Mutating a nanobody interface against EcfA2

The target is EcfA2, an ATP-binding protein of an energy-coupling factor transporter from Lachnospiraceae, and the binder is a 114-residue nanobody.

Target sequence: MAMLGEPELLILDEPINGLDPSGIVEFRQLLKRLNEEKKITILLSSHILTELQQLATVYGFLSKGRLLEQITAETLHERCTDSVEITVSDVQQYAVFLEEQLSGEGYKVLSDGKIRIVNPKQDIEVYSRLAAEHGIFIRELTRKQASLEAYYMNLKKGGIRDVKLYKK

Starting design: QVQLQESGGGLVQAGGSLRLSCAASGSVSSIDVWGWYRQAPGKQREFVAISLLDVTMYAGSVKGRFTISRDNAKNTVYLQMNSLEPEDTAVYYCNVIANGQRYWGQGTQVTVSA

Predicted starting complex, target first:
């Protein structure tokens, strides 16, 4: 075990690669215990972001030895929230129909007749049908399913290898 | 991270008026939509009114009788209810959307007697 010297920093390169699901759970629990109880700062790299998302508190995105961005897990989650954006001829009337028929949906009204439906609970056709059935013209309809991988690729083109920072 | 507190409900005779208030606290600067819903016994919750982009809109059953308004300085939305009918008897819920997330109040009972 690499803990014989009781380090203040543990650096792990692709530590989850090759583990089965139960091994990943146990490994996450071990890292959490080391961080919380032994106060060890853990720096790890991974290209399998979804399996580490419950661990990391800070993300660093690197390209060619440069730190492109460092952000908290909370901020990254906000940027990676799934959404449907619809641009309509009458945004106010569309919002009324959302309230009347899809009252569980959260949304933001943006400029130029655009509404962003946040964490949509319906298939995309439902939102377009809501407009069409009520005589509201759709100018644009886009599903934005921003994954960690997609965010990462859009931040840097050219094969970024991430180093993910976390602490507690 | 928005908390809502309704007030102003009660018992009123048909033809009377009530004014509901809902004060918001927490991350209130991110609120984009203010609204009122109601739920009568044995029925599903239904839309009553919204205030959005300084425009107000109403369910057909209350249009002309109810008025939604806001006091942004107090982070409070109001529902002025006039010409009340027994069919308006319901629990009234304040509702907001902040940063695309919907928040609900606990509700306030409005009872309209014949």

All structures and effects here come from comparing computer-predicted complexes, and none is measured. Numbering runs sequentially along each chain, with no antibody scheme applied.

The starting design sits across a target helix, the loop after it and the following strand. On the helix, framework Y37 hydrogen-bonds to target E99, while framework F47 rests on target V96, E99 and E100. CDR2 residues I50, V55 and M57 cover more of that helix, and L52 reaches target V109 on the strand. V33 in CDR1 and I97 in CDR3 both meet target Y107. R102, also in CDR3, forms a salt bridge with target E99 and hydrogen-bonds to the loop. Each step is compared with the reference, meaning the best design so far.

1. M57A leaves the nanobody a roughly equal binder in the prediction. The CDR2 methionine lies against target Q92 and V96, whereas alanine only grazes V96. Binder I50 picks up target A95, which may compensate. The starting design remains the reference.

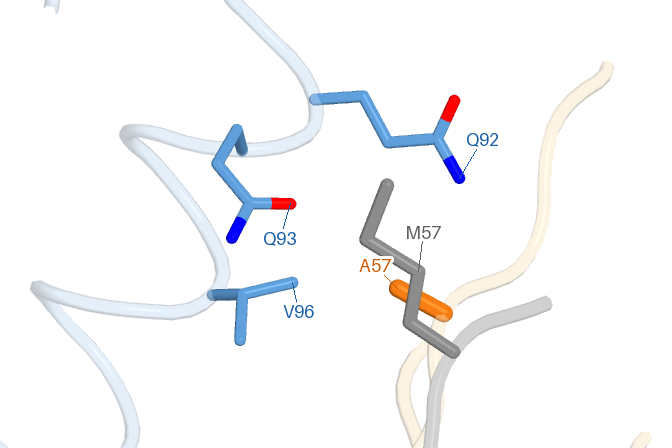
M57A beside target Q92, Q93 and V96, with the old side chain gray, the new one orange and target residues blue. Throughout, dashed lines are the polar contacts of just the one model drawn; some don't hold up in repeat predictions, and the text doesn't count them.

2. With I97P, modelled binding drops sharply. Isoleucine presses against the ring of target Y107, but the proline variant has no reliable placement. Proline restricts the backbone and lacks an amide hydrogen, so it may distort CDR3.

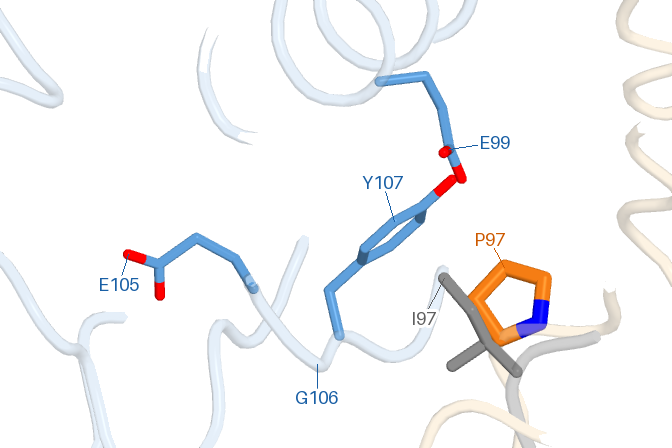
I97P with target E99, E105, G106 and Y107.

3. When G100V is modelled, the complex is strongly destabilized. This CDR3 glycine skims target G106, Y107, K108 and V118. With valine the pose is uncertain, so I can only infer that the spot needs glycine's small size or backbone freedom.

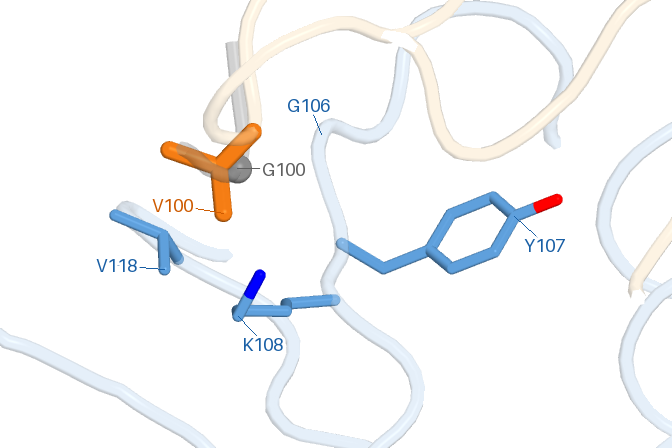
G100V with target G106, Y107, K108 and V118.

4. When G100Q is introduced into the reference, predicted binding declines steeply. Again no dependable pose emerges. Glutamine is polar and flexible, which suggests the trouble goes beyond valine's greasiness or branching.

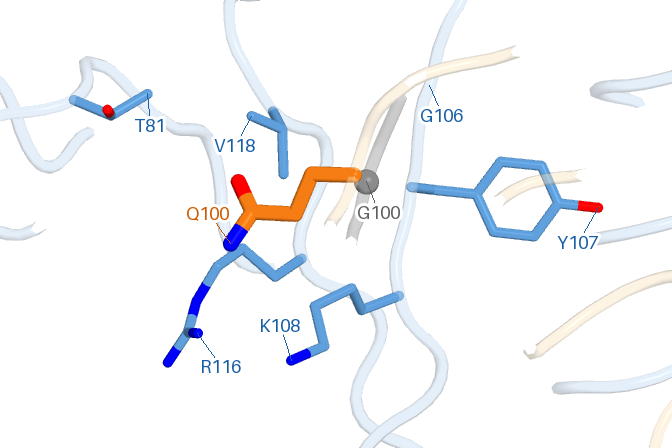
G100Q laid onto the reference pose, near target G106, Y107, K108 and V118.

5. For binding, R102K is predicted to be detrimental. Arginine pairs with target E99 while hydrogen-bonding to the backbone of target S103 and E105. Lysine keeps the charge, yet the variant cannot be placed confidently. Probably arginine's broad guanidinium group is needed to span helix and loop.

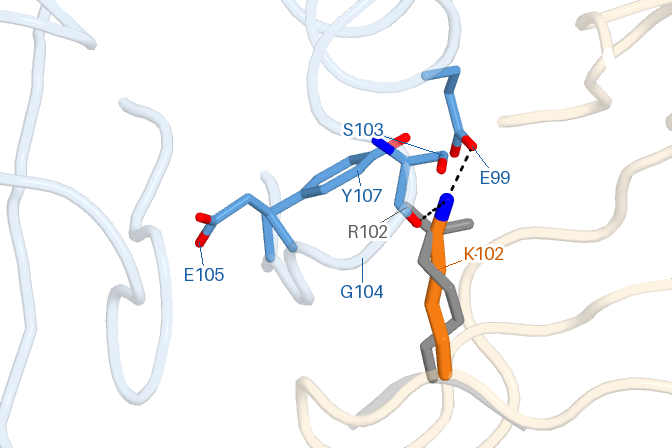
R102K with target E99, S103, G104, E105 and Y107.

6. The binder bearing T56G is predicted to engage the target more tightly, and it becomes the reference. Neither residue at this CDR2 position keeps steady contact with the target. Elsewhere, binder D32 settles against target K108, and binder Y37 loses its packing against target E99 but keeps its hydrogen bonds. Direct contacts don't explain the gain, though glycine may let CDR2 relax.

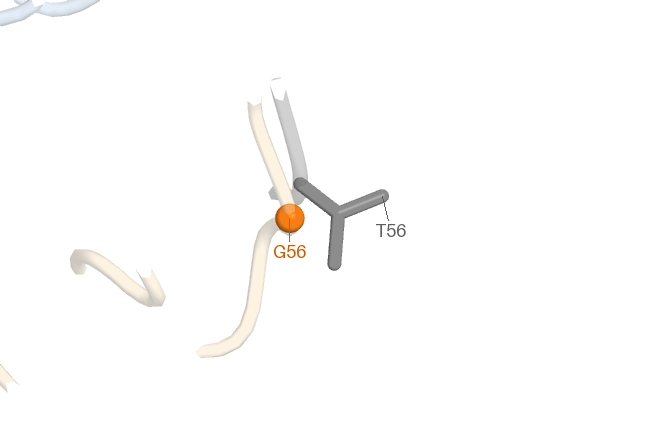
T56G, with no target residue close enough to draw.

7. V55I leaves the nanobody about as good a binder, by the model, and is not kept. Both side chains lean on target Q92 from CDR2, and the extra carbon finds no new partner.

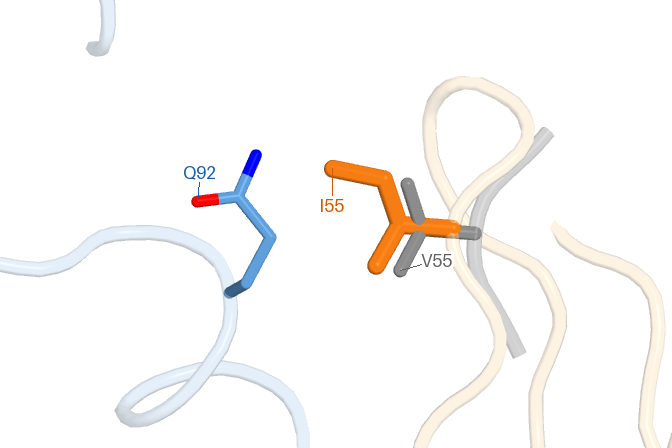
V55I beside target Q92.

8. With I50N, computed binding falls. In the reference, this CDR2 isoleucine sits against target A95 and E99, while asparagine merely brushes those residues, V96 and Y107. A polar amide seems a poor replacement for hydrocarbon on this face of the helix.

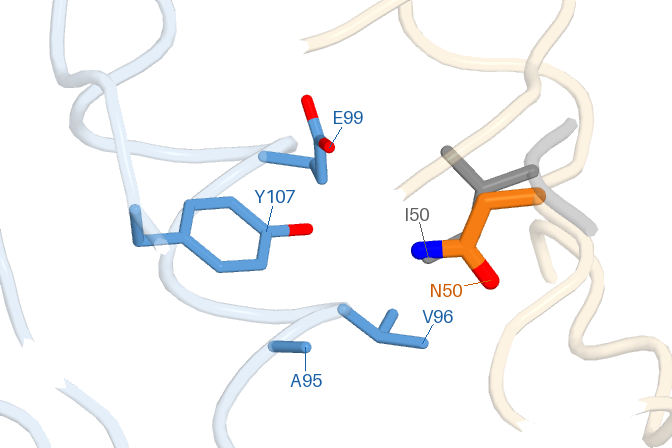
I50N with target A95, V96, E99 and Y107.

9. Modelling G100D gives a less stable complex. Aspartate makes real contact with target V118, which glycine hardly reaches, but a carboxylate is a poor partner for a hydrophobic side chain. The loss is milder than with valine or glutamine, though all three point to a preference for glycine.

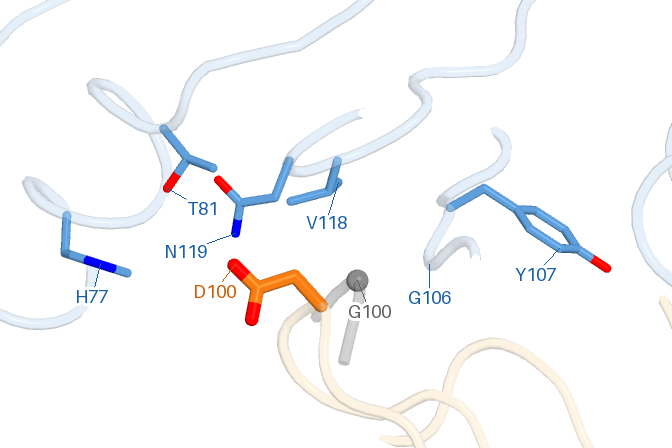
G100D with target H77, T81, G106, Y107, V118 and N119.

10. When L52I and M57A enter the reference together, predicted binding improves, and both are carried forward. Binder I52 keeps leucine's contact with target V109 and adds packing and a backbone hydrogen bond to target Q92. A57 only grazes target Q92 and V96, where methionine rested. M57A was neutral in step 1, which hints that L52I matters, but the background differs and L52I is not tested alone.

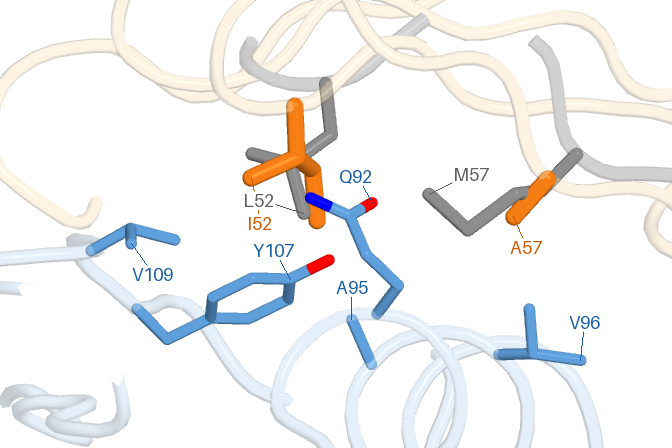
L52I and M57A with target Q92, A95, V96, Y107 and V109.

11. On this new background, V55I is essentially neutral for predicted binding. Either residue again touches target Q92, so the changes nearby have apparently created no use for extra bulk. Valine stays.

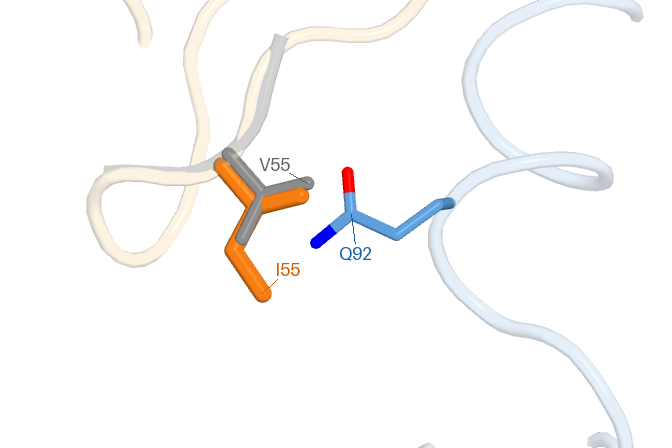
V55I next to target Q92.

12. The binder bearing R102E is expected to engage far less tightly than the reference. No trustworthy pose results. Glutamate would put a negative charge beside target E99, and it cannot donate arginine's hydrogen bonds to the target loop, which likely explains the loss.

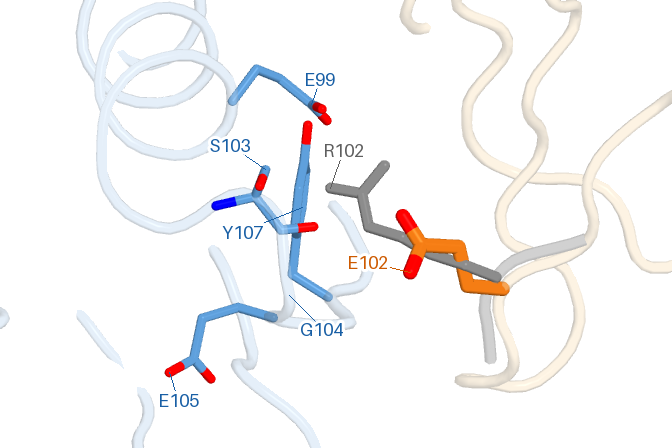
R102E laid onto the reference pose, near target E99, S103, G104, E105 and Y107.

13. D32Q leaves the nanobody a much weaker binder in the model. The CDR1 aspartate lies against target K108, whereas the glutamine variant has no well-defined placement. Losing a negative charge beside that lysine is a plausible cause, as is the added length.

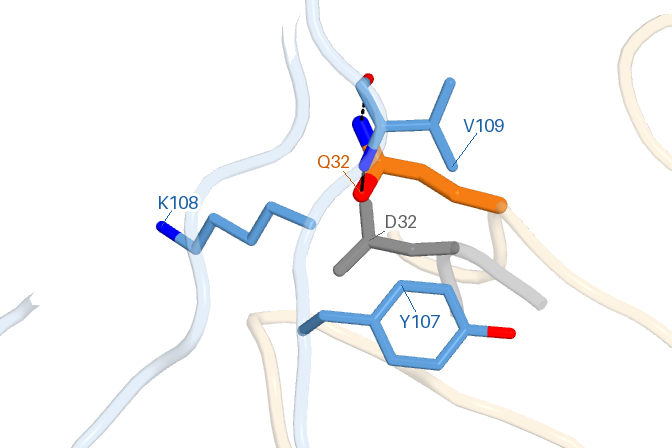
D32Q with target Y107, K108 and V109.

14. With D32S and I97V together, predicted binding drops a long way. Serine still contacts target K108 and gains a hydrogen bond to the backbone of target Y107, but it has no charge. Valine keeps target Y107 while giving up isoleucine's contact with target G106. Either mutation, or both, could be responsible.

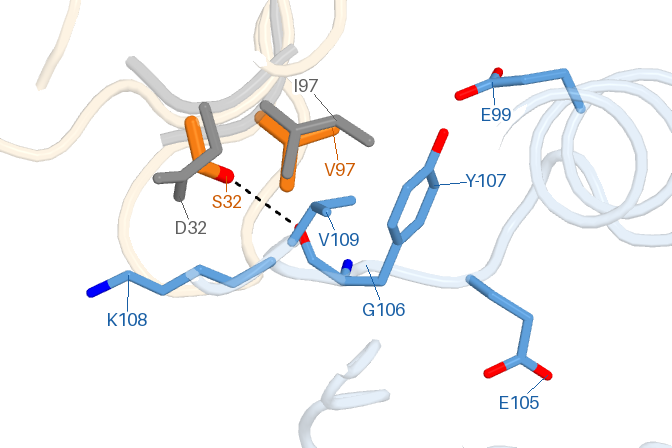
D32S and I97V with target G106, Y107, K108 and their neighbours.

15. When I52A is modelled, the complex is stabilized, and this variant becomes the reference. Alanine still touches target V109 but lets go of target Q92, where binder G56 now makes a backbone hydrogen bond. Binder L53 gains target L110 and binder D32 forms a salt bridge with target K108, while I50 loses target A95. The smaller side chain may let CDR1 and CDR2 seat better along the strand.

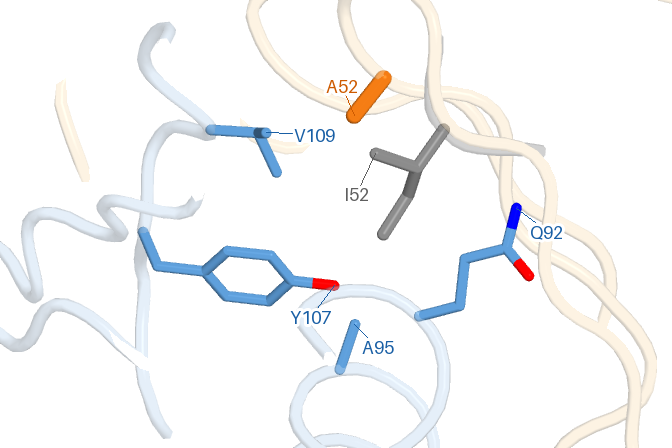
I52A with target Q92, A95, Y107 and V109.

16. When V33Y is introduced, computed binding declines. Tyrosine retains valine's contact with target Y107 and also packs against and hydrogen-bonds to target E99. However, binder F47 loses target E100, and R102 loses its hydrogen bond to the backbone of target S103. The large ring may crowd an already well-served site.

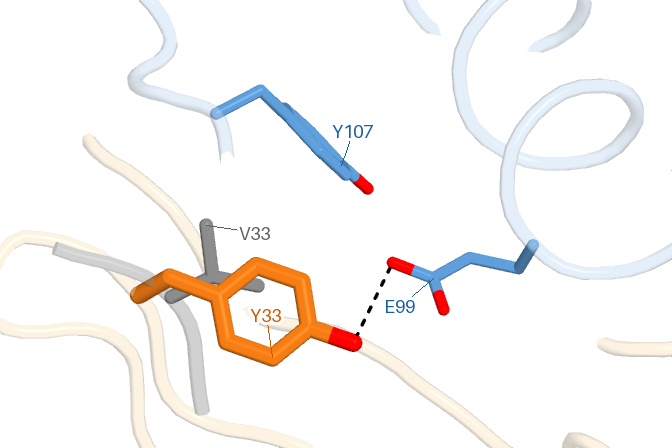
V33Y with target E99 and Y107.

17. Combining I97L with R102E is predicted to be highly detrimental. In the reference, these CDR3 positions hold target G106 and Y107, and target E99 and the loop backbone, respectively. The double mutant gives no reliable pose. R102E alone was very damaging in step 12, so this says little about leucine.

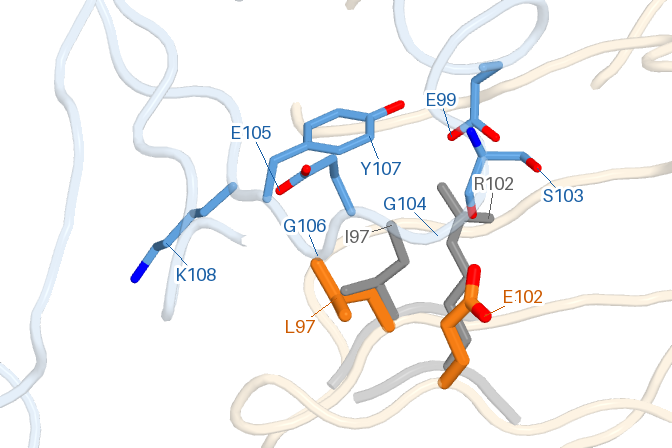
I97L and R102E laid onto the reference pose, near target E99, S103, E105, G106 and Y107.

The best design in the series is the one from step 15. It differs from the start by L52A, T56G and M57A, all in CDR2. Its interface is confidently modelled, and its predicted binding is far better than the starting design's.

Final design: QVQLQESGGGLVQAGGSLRLSCAASGSVSSIDVWGWYRQAPGKQREFVAISALDVGAYAGSVKGRFTISRDNAKNTVYLQMNSLEPEDTAVYYCNVIANGQRYWGQGTQVTVSA

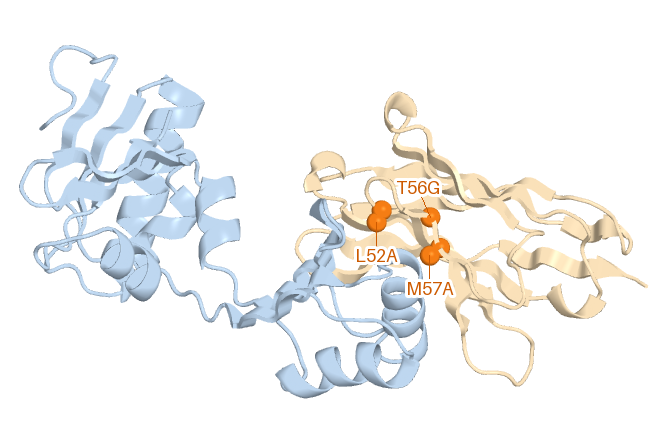
The whole final complex, with the target pale blue, the binder pale orange and side chains that differ from the start as orange spheres.

For this target, the predictions favor a hydrophobic patch supported by matched charges. Binder R102 and Y37 hold target E99, with the arginine also gripping the loop backbone, and acidic D32 pairs with target K108. Binder F47 and I50 supply nonpolar surface against the helix, while aliphatic V33 and I97 meet target Y107. Y37 and F47 are never varied, so their importance rests on contacts alone.

In CDR2, the predictions favor small residues: alanine at 52 and glycine at 56, with L53 against target V109 and L110 and the backbone bonded to target Q92. Alanine suffices at 57, and valine or isoleucine serves at 55. They disfavor replacing binder G100, putting lysine or glutamate at 102, and probably removing the charge at 32. Proline at 97, asparagine at 50 and a bulky tyrosine at 33 are also predicted to weaken binding.